# Nanobody mutations at the surface of a HIRAN domain

The surface covered by the binder, on a HIRAN domain-containing protein from Bacillota, is assembled from a short helical stretch, parts of strands and several loops, and it mixes tyrosines with charged and small polar residues. The binder is a 118-residue nanobody with three binding loops, CDR1, CDR2 and CDR3. No experiment stands behind the structures or binding outcomes described here; all are predictions.

Target sequence: MMKKVFITLTGTKYYFGDDFMEKGMKIRLEKEPDNEYDKEAIKVIYEGLGKVGYVANSSYTVIGEAMSAGRLYDKIGDIAYAKVVLVTQRGTICKKSLKNEAEKKPEEKNKDNI

Starting nanobody: EVKLVESGGGLVQPGGSLRLSCAASGFTFSGFVMGWYRQTPGKQRDLVADIISEGNAYYGDSVKGRFTISRDNTKNTVYLQMNSLKPEDTAVYYCAAALIYTGEPEYWGQGTQVTVSS

Predicted structure:
Amino acid sequence: MMKKVFITLTGTKYYFGDDFMEKGMKIRLEKEPDNEYDKEAIKVIYEGLGKVGYVANSSYTVIGEAMSAGRLYDKIGDIAYAKVVLVTQRGTICKKSLKNEAEKKPEEKNKDNI
Amino acid sequence: EVKLVESGGGLVQPGGSLRLSCAASGFTFSGFVMGWYRQTPGKQRDLVADIISEGNAYYGDSVKGRFTISRDNTKNTVYLQMNSLKPEDTAVYYCAAALIYTGEPEYWGQGTQVTVSS
Repeated sequence: MMKKVFITLTGTKYYFGDDFMEKGMKIRLEKEPDNEYDKEAIKVIYEGLGKVGYVANSSYTVIGEAMSAGRLYDKIGDIAYAKVVLVTQRGTICKKSLKNEAEKKPEEKNKDNI
Repeated sequence: EVKLVESGGGLVQPGGSLRLSCAASGFTFSGFVMGWYRQTPGKQRDLVADIISEGNAYYGDSVKGRFTISRDNTKNTVYLQMNSLKPEDTAVYYCAAALIYTGEPEYWGQGTQVTVSS
């Protein structure tokens, strides 16, 4: 079972701006583990342009109840995808499908209790 | 201790130029978006320009084409070249440092006065 979460694309003004972005556009999320300033940094790539911003990771940059980069980080692989929902003056809202946590197997819990 | 120390402010006639400098210490300079903000009495600080470590810059609409921000990561210094100055540019100018993902400055300088008047 998949659930939808919202994320915020921020920092676009330093790259290509947000005029090119439209609802339904596919964007690539790539973890940046070698980022020396934020180990939870997730860069955003648009095919043909390259890096277009980052997933917001603060209460200042996150729009509404969207999920921050830190909360998303452990729920995705090193490369993941999202879709643009809405471009706003504060940032671009995107949606990401995540696996429901109830589908995880808890099978190995008791092995470490010896 | 973090320090941001602005210099280069002063009095200038309309149409003139000034170059502001901000010397930074106490943090890893290359990891921060460096910027200039300005404030007139009774108003909030407005972003003038900022620049990421890669060299990409953003300018407020009122200064685009007249002001140029630059940074020297080896000297931990950010600059604002202000050309074609107008009376509306009169303000206290603040150097600031922010992380791109947090979107607001963590560190501020004390400010330098720029006055554009006949």

Residues are numbered sequentially along each chain, not by an antibody scheme. All mutations are in the binder, and each mutant is compared with its parent, the best design up to that point.

## CDR2 and the middle of CDR3

When Asp50 to Met in CDR2 and Ile100 to His in CDR3 are put into the starting nanobody, predicted affinity falls. Neither parent nor mutant can be placed on the target with confidence, so contacts offer no explanation. The starting design remains the parent.

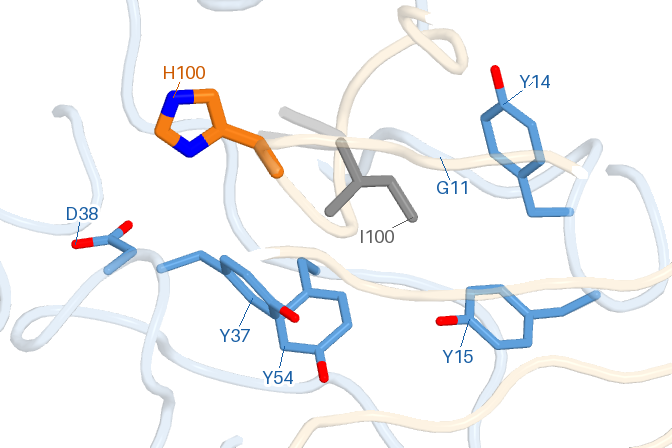
Ile100 to His is shown with target Tyr14, Tyr15 and Tyr54, with the old side chain gray, the new one orange and target residues blue. Throughout, dashed lines are the polar contacts of just the one model drawn; the text follows the consensus of the predictions, so the two can differ.

The modelled grip of the mutant carrying Tyr58 to Leu in CDR2 and Thr102 to Arg in CDR3 tightens. A defined binding mode now appears. Leu58 rests against target Lys13 and Tyr14 in the helical stretch, while Arg102 forms a salt bridge with target Asp38 and meets target Ser58 through packing and a backbone hydrogen bond. Either the nonpolar contact or the charge pairing could help to settle the nanobody, and both mutations are carried forward.

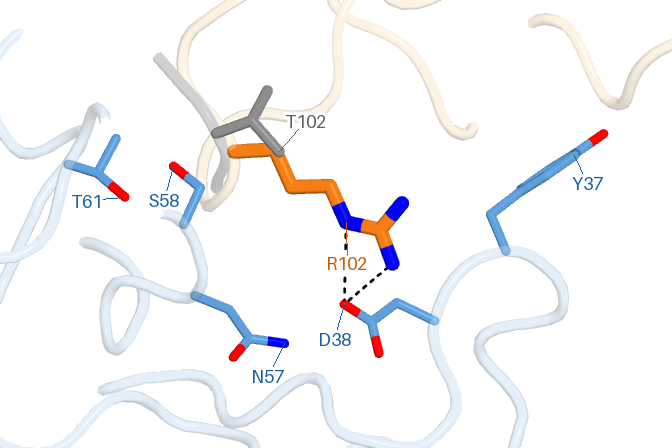
Thr102 to Arg is shown with target Asp38, Asn57 and Ser58.

The Tyr101 to Ser change in CDR3 seems to help predicted binding greatly. The tyrosine hydrogen-bonds to target Asn35 and lies against target Asp38, Ala41, Tyr54 and Asn57. Serine exchanges these contacts for a hydrogen bond to Asp38 and keeps the backbone hydrogen bonds to target Asn57 and Thr61. Binder Leu99 also comes to rest on Asp38, although the Arg102 salt bridge and a hydrogen bond from binder Thr28 to target Tyr37 disappear. A small hydroxyl side chain probably satisfies the carboxylate while letting the loop seat more comfortably than a ring does. Ser101 is retained.

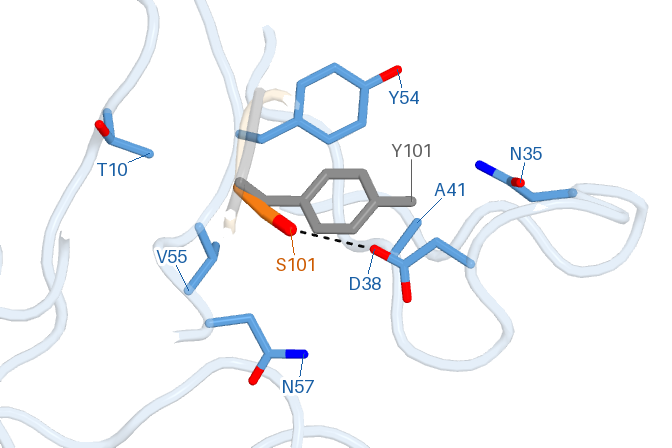
Tyr101 to Ser is shown with target Asn35, Asp38, Tyr54 and Asn57.

The combination of Asn56 to Val in CDR2 with Ile100 to Tyr and Glu104 to Val in CDR3 is computed to be strongly unfavorable. In the parent, Asn56 hydrogen-bonds to the backbone of target Tyr14, Ile100 sits among target Tyr14, Tyr15 and Tyr54, and Glu104 lies on target Tyr60. The mutant has no reliable placement and is dropped. Valine cannot replace an amide's hydrogen bond, and tyrosine may crowd the aromatic cluster, but these effects cannot be separated.

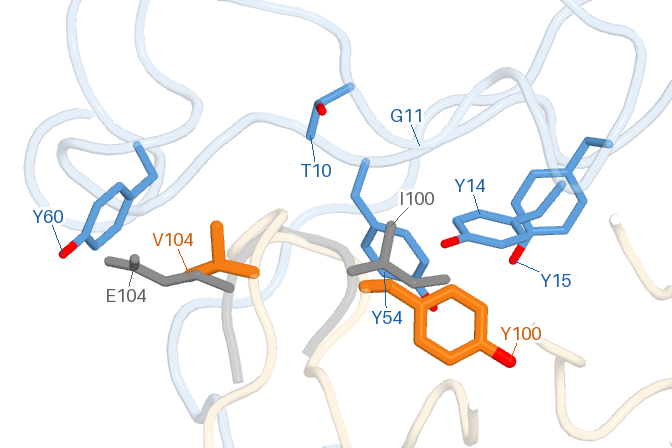
Ile100 to Tyr and Glu104 to Val are shown with target Tyr14, Tyr15, Tyr54 and Tyr60.

The predicted outcome for Ser101 to Phe with Gly103 to Ala, relative to the parent, is a large loss. No dependable complex emerges. Phenylalanine restores bulk at position 101 and has no hydroxyl to offer target Asp38. Gly103 only grazes target Tyr60 and Thr61, though a methyl group there might restrict the shape of CDR3. The parent is unchanged.

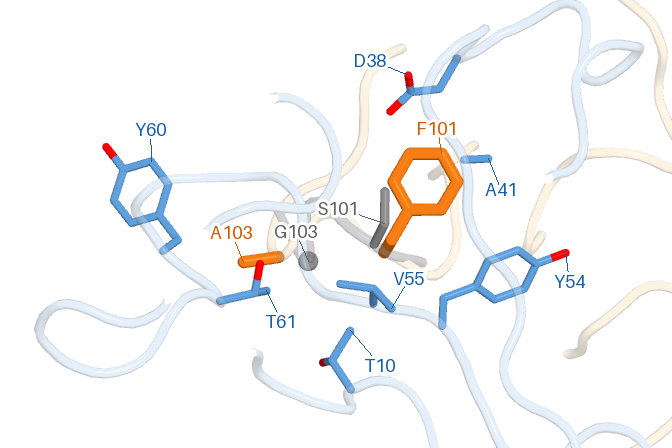
Ser101 to Phe and Gly103 to Ala are shown with target Asp38, Tyr54, Tyr60 and Thr61.

## The target tyrosines and the Asp38 loop

When Phe32 to Leu in CDR1, Glu54 to Asp in CDR2 and Leu99 to Ile in CDR3 enter the binder together, predicted affinity rises. Leu32 packs against target Tyr37, which the phenylalanine only brushes, and Ile99 reaches the same ring while maintaining contact with target Asp38. Asp54 preserves the salt bridge to target Lys51 and adds packing and a hydrogen bond with target Tyr15.

Nearby, binder Asn56 gains contact with target Tyr14 and a hydrogen bond to the Tyr15 backbone, and binder Ile100 reaches target Gly11, while binder Thr28 no longer packs against Tyr37. These conservative mutations appear to refine shape while preserving charge and hydrophobicity. None can be credited alone, and all three pass into the new parent.

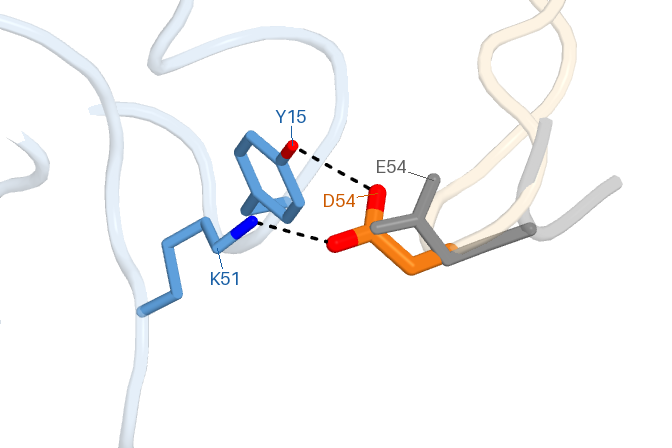
Glu54 to Asp is shown with target Tyr15 and Lys51.

The computed grip of the mutant with Leu58 to Tyr and Ser101 to Tyr loosens sharply. These reversions to the starting residues replace the leucine lying on target Lys13 and Tyr14 and the serine bonded to target Asp38. The nanobody no longer adopts a clear orientation, possibly because the rings need more room, and neither reversion is kept.

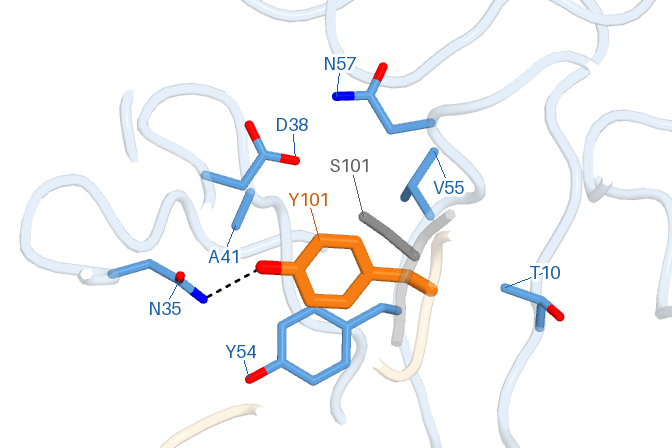
Ser101 to Tyr is shown with target Asn35, Asp38, Ala41 and Tyr54.

Pairing Ser101 to Tyr with Gly103 to Arg seems to hurt predicted binding badly. Two small CDR3 residues, one bonded to target Asp38 and the other just reaching target Thr61, become large ones. Crowding is plausible, although the model is too uncertain to show it. The mutant is set aside.

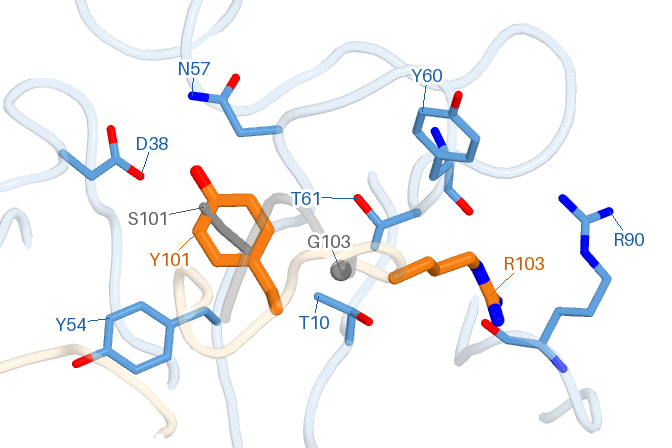
Ser101 to Tyr and Gly103 to Arg are laid onto the parent's pose, with target Asp38, Tyr60, Thr61 and Arg90.

Ser101 to Tyr on its own is predicted to be strongly unfavorable. The defined binding mode, with its hydrogen bonds from position 101 to target Asp38, Asn57 and Thr61, is lost, so this mutation could suffice to explain the two preceding results. Tyrosine is accommodated in an earlier parent, but serine is far better in both backgrounds and stays.

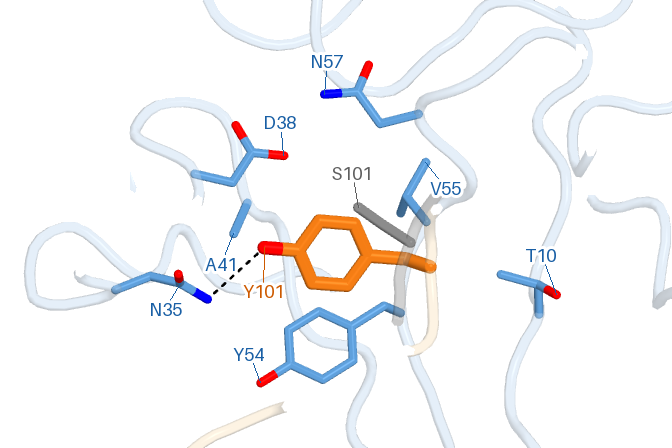
The single mutation Ser101 to Tyr is shown with target Asp38, Tyr54 and Asn57.

Against the parent, the computed outcome for Asp50 to Met with Asn56 to Tyr is a large loss. Both parent residues tie CDR2 to the target: Asp50 hydrogen-bonds to and touches target Tyr14, and Asn56 bonds to the backbones of target Tyr14 and Tyr15. Methionine and tyrosine probably cannot reproduce these short polar links. The mutant cannot be positioned reliably and is discarded.

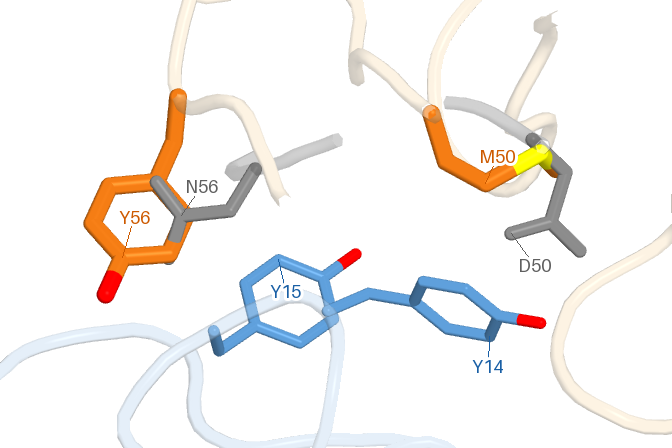
Asn56 to Tyr and Asp50 to Met are shown with target Tyr14 and Tyr15.

## CDR1 and the CDR2 turn

When Phe27 to Leu and Thr28 to Pro in CDR1 are introduced with Ile100 to Leu in CDR3, predicted affinity falls steeply. Local packing actually grows: Leu27 meets target Tyr37, Pro28 lies on target Glu36 and Tyr37, and Leu100 adds target Tyr15 to its neighbors. However, proline loses the threonine's hydrogen bond to Glu36, and binder Asp54 parts from both Tyr15 and target Lys51. The added packing apparently fails to repay these polar losses, and the parent stands.

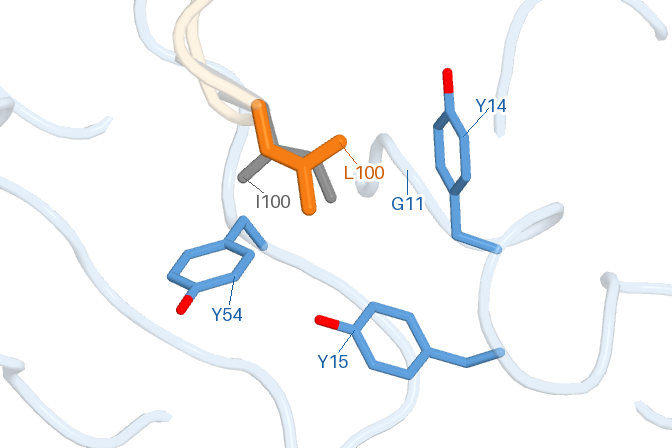
Ile100 to Leu is shown with target Gly11, Tyr14, Tyr15 and Tyr54.

The modelled grip of the CDR2 mutant with Gly55 to Phe and Leu58 to Gln loosens greatly. Gly55 skims target Tyr14 and Tyr15, whereas phenylalanine finds no lasting partner. Gln58 stays on target Lys13 and hydrogen-bonds to its backbone, but leaves Tyr14. Binder Asp54 again loses target Tyr15 and Lys51, suggesting that the turn is displaced. Neither mutation is retained.

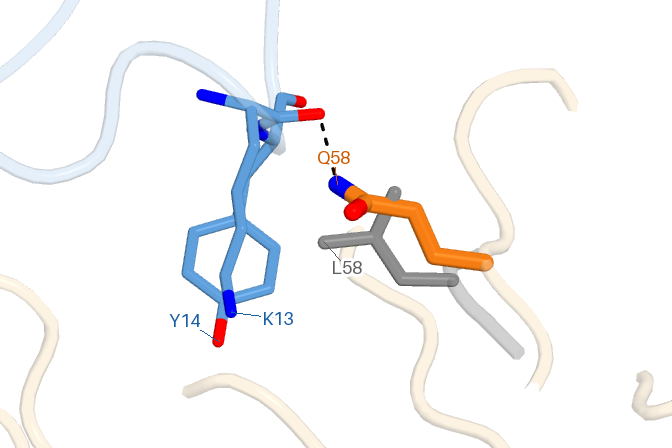
Leu58 to Gln is shown with target Lys13 and Tyr14.

Changing Asp54 to Trp in CDR2 and Glu104 to Met in CDR3 seems to hurt predicted binding. Tryptophan has no charge to pair with target Lys51 and makes no persistent contact, so the bond to target Tyr15 goes too. Binder Ile100 also slips away from target Gly11 and Tyr14. Met104 lies on target Tyr60 as the glutamate does, which makes position 54 the likelier cause without isolating it. The parent is kept.

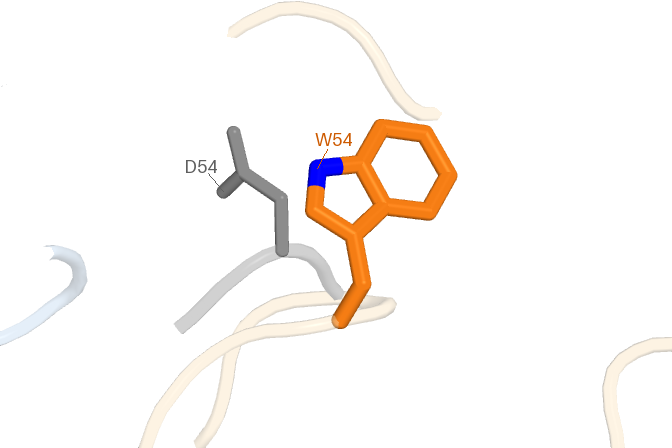
Asp54 to Trp is shown with the parent laid onto the mutant's pose, with no target residue close enough to be drawn.

## CDR3 and the flanking contacts

Gly55 to Glu in CDR2, combined with Ser101 to Arg and Arg102 to Gly in CDR3, is computed to be highly unfavorable. In this parent, Ser101 hydrogen-bonds to target Asp38, and Arg102 touches target Ser58 and again shows a salt bridge to Asp38. Moving the positive charge to position 101 yields no credible complex. Arginine may be too long there, and glycine may slacken the loop, while the contribution of Glu55 is unknown. The mutant is dropped.

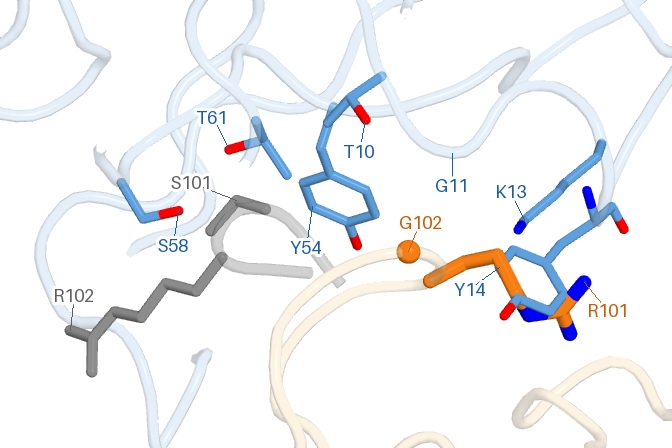
Ser101 to Arg and Arg102 to Gly are laid onto the parent's pose, with target Tyr14, Tyr54, Ser58 and Thr61.

The predicted outcome for Phe29 to Tyr in CDR1 with Ser101 to Asp, compared with the parent, is a large loss. Asp101 keeps the backbone bonds to target Asn57 and Thr61 and packs against target Tyr54 and Asn57, but it places a negative charge beside target Asp38. Repulsion in place of a hydrogen bond is the probable cost, although Tyr29 also gives up faint contacts with target Glu36 and Tyr37. Neither mutation is adopted.

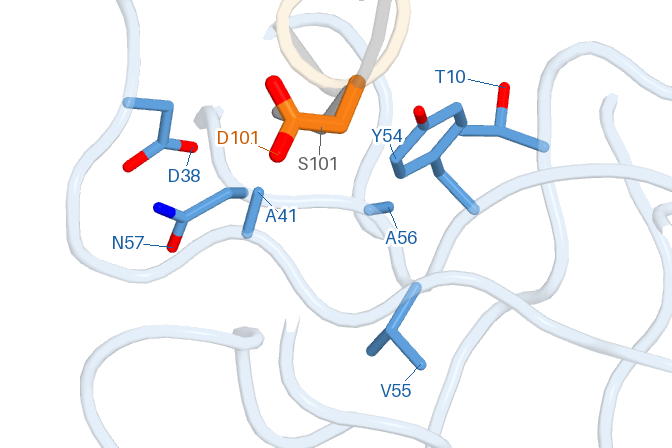
Ser101 to Asp is shown with target Asp38, Tyr54 and Asn57.

When Leu58 to Ile in CDR2 and Glu104 to Tyr in CDR3 are put into the binder, predicted affinity rises. The partners are unchanged, with Ile58 on target Lys13 and Tyr14 and Tyr104 on target Tyr60, while binder Asn56 loses its packing against Tyr14. The contacts alone therefore do not explain the gain, though an aromatic ring may suit Tyr60 better than a carboxylate does. Both mutations are carried forward.

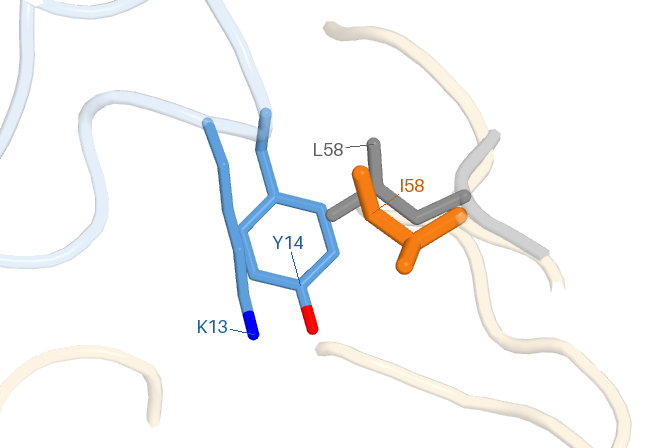
Leu58 to Ile is shown with target Lys13 and Tyr14.

The expected grip of the mutant with Thr28 to Leu in CDR1 and Ser101 to Gly in CDR3 loosens. Leu28 forfeits hydrogen bonds to target Glu36 and Tyr37, and the neighboring packing rearranges: binder Val2 replaces Phe27 on Tyr37, and binder Phe29 meets target Glu32 and Asn35. Gly101 preserves the backbone bonds but loses the bond to target Asp38. Small size alone may be insufficient at position 101, although either mutation could be responsible. The parent is retained.

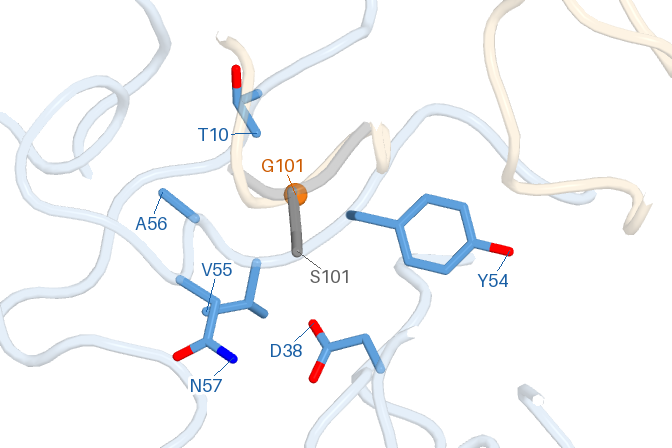
Ser101 to Gly is shown with target Asp38, Tyr54 and Asn57.

## The assembled interface

The best design carries Phe32 to Leu, Glu54 to Asp, Tyr58 to Ile, Leu99 to Ile, Tyr101 to Ser, Thr102 to Arg and Glu104 to Tyr. It is predicted to bind far better than the starting nanobody, through a confidently modelled interface.

Final nanobody: EVKLVESGGGLVQPGGSLRLSCAASGFTFSGLVMGWYRQTPGKQRDLVADIISDGNAIYGDSVKGRFTISRDNTKNTVYLQMNSLKPEDTAVYYCAAAIISRGYPEYWGQGTQVTVSS

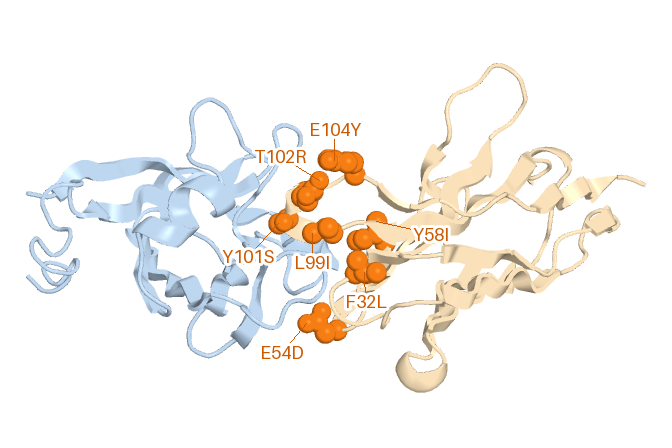
The final complex is shown with the target pale blue, the binder pale orange and the side chains that differ from the start as orange spheres.

The predictions most clearly favor a small hydrogen-bond donor at binder position 101, where serine engages target Asp38 and the backbone bonds to target Asn57 and Thr61. Other preferences rest on combined mutations and modelled contacts. Aliphatic side chains suit the target's tyrosines, with binder Leu32 and Ile99 on Tyr37 and binder Val33, Ile52, Ile58 and Ile100 around Tyr14. Short polar residues anchor the interface: binder Asp50 and Asn56 at target Tyr14, Asp54 at target Tyr15 and Lys51, and Thr28 at target Glu36. Binder Arg102 and Tyr104 cover target Ser58 and Tyr60.

The predictions disfavor tyrosine at position 101, as well as the combinations that put phenylalanine, a charge or glycine there. They also argue against enlarging Gly55 or Gly103, against rings at position 100, and against trading the polar anchors of CDR1 and CDR2 for hydrophobic bulk.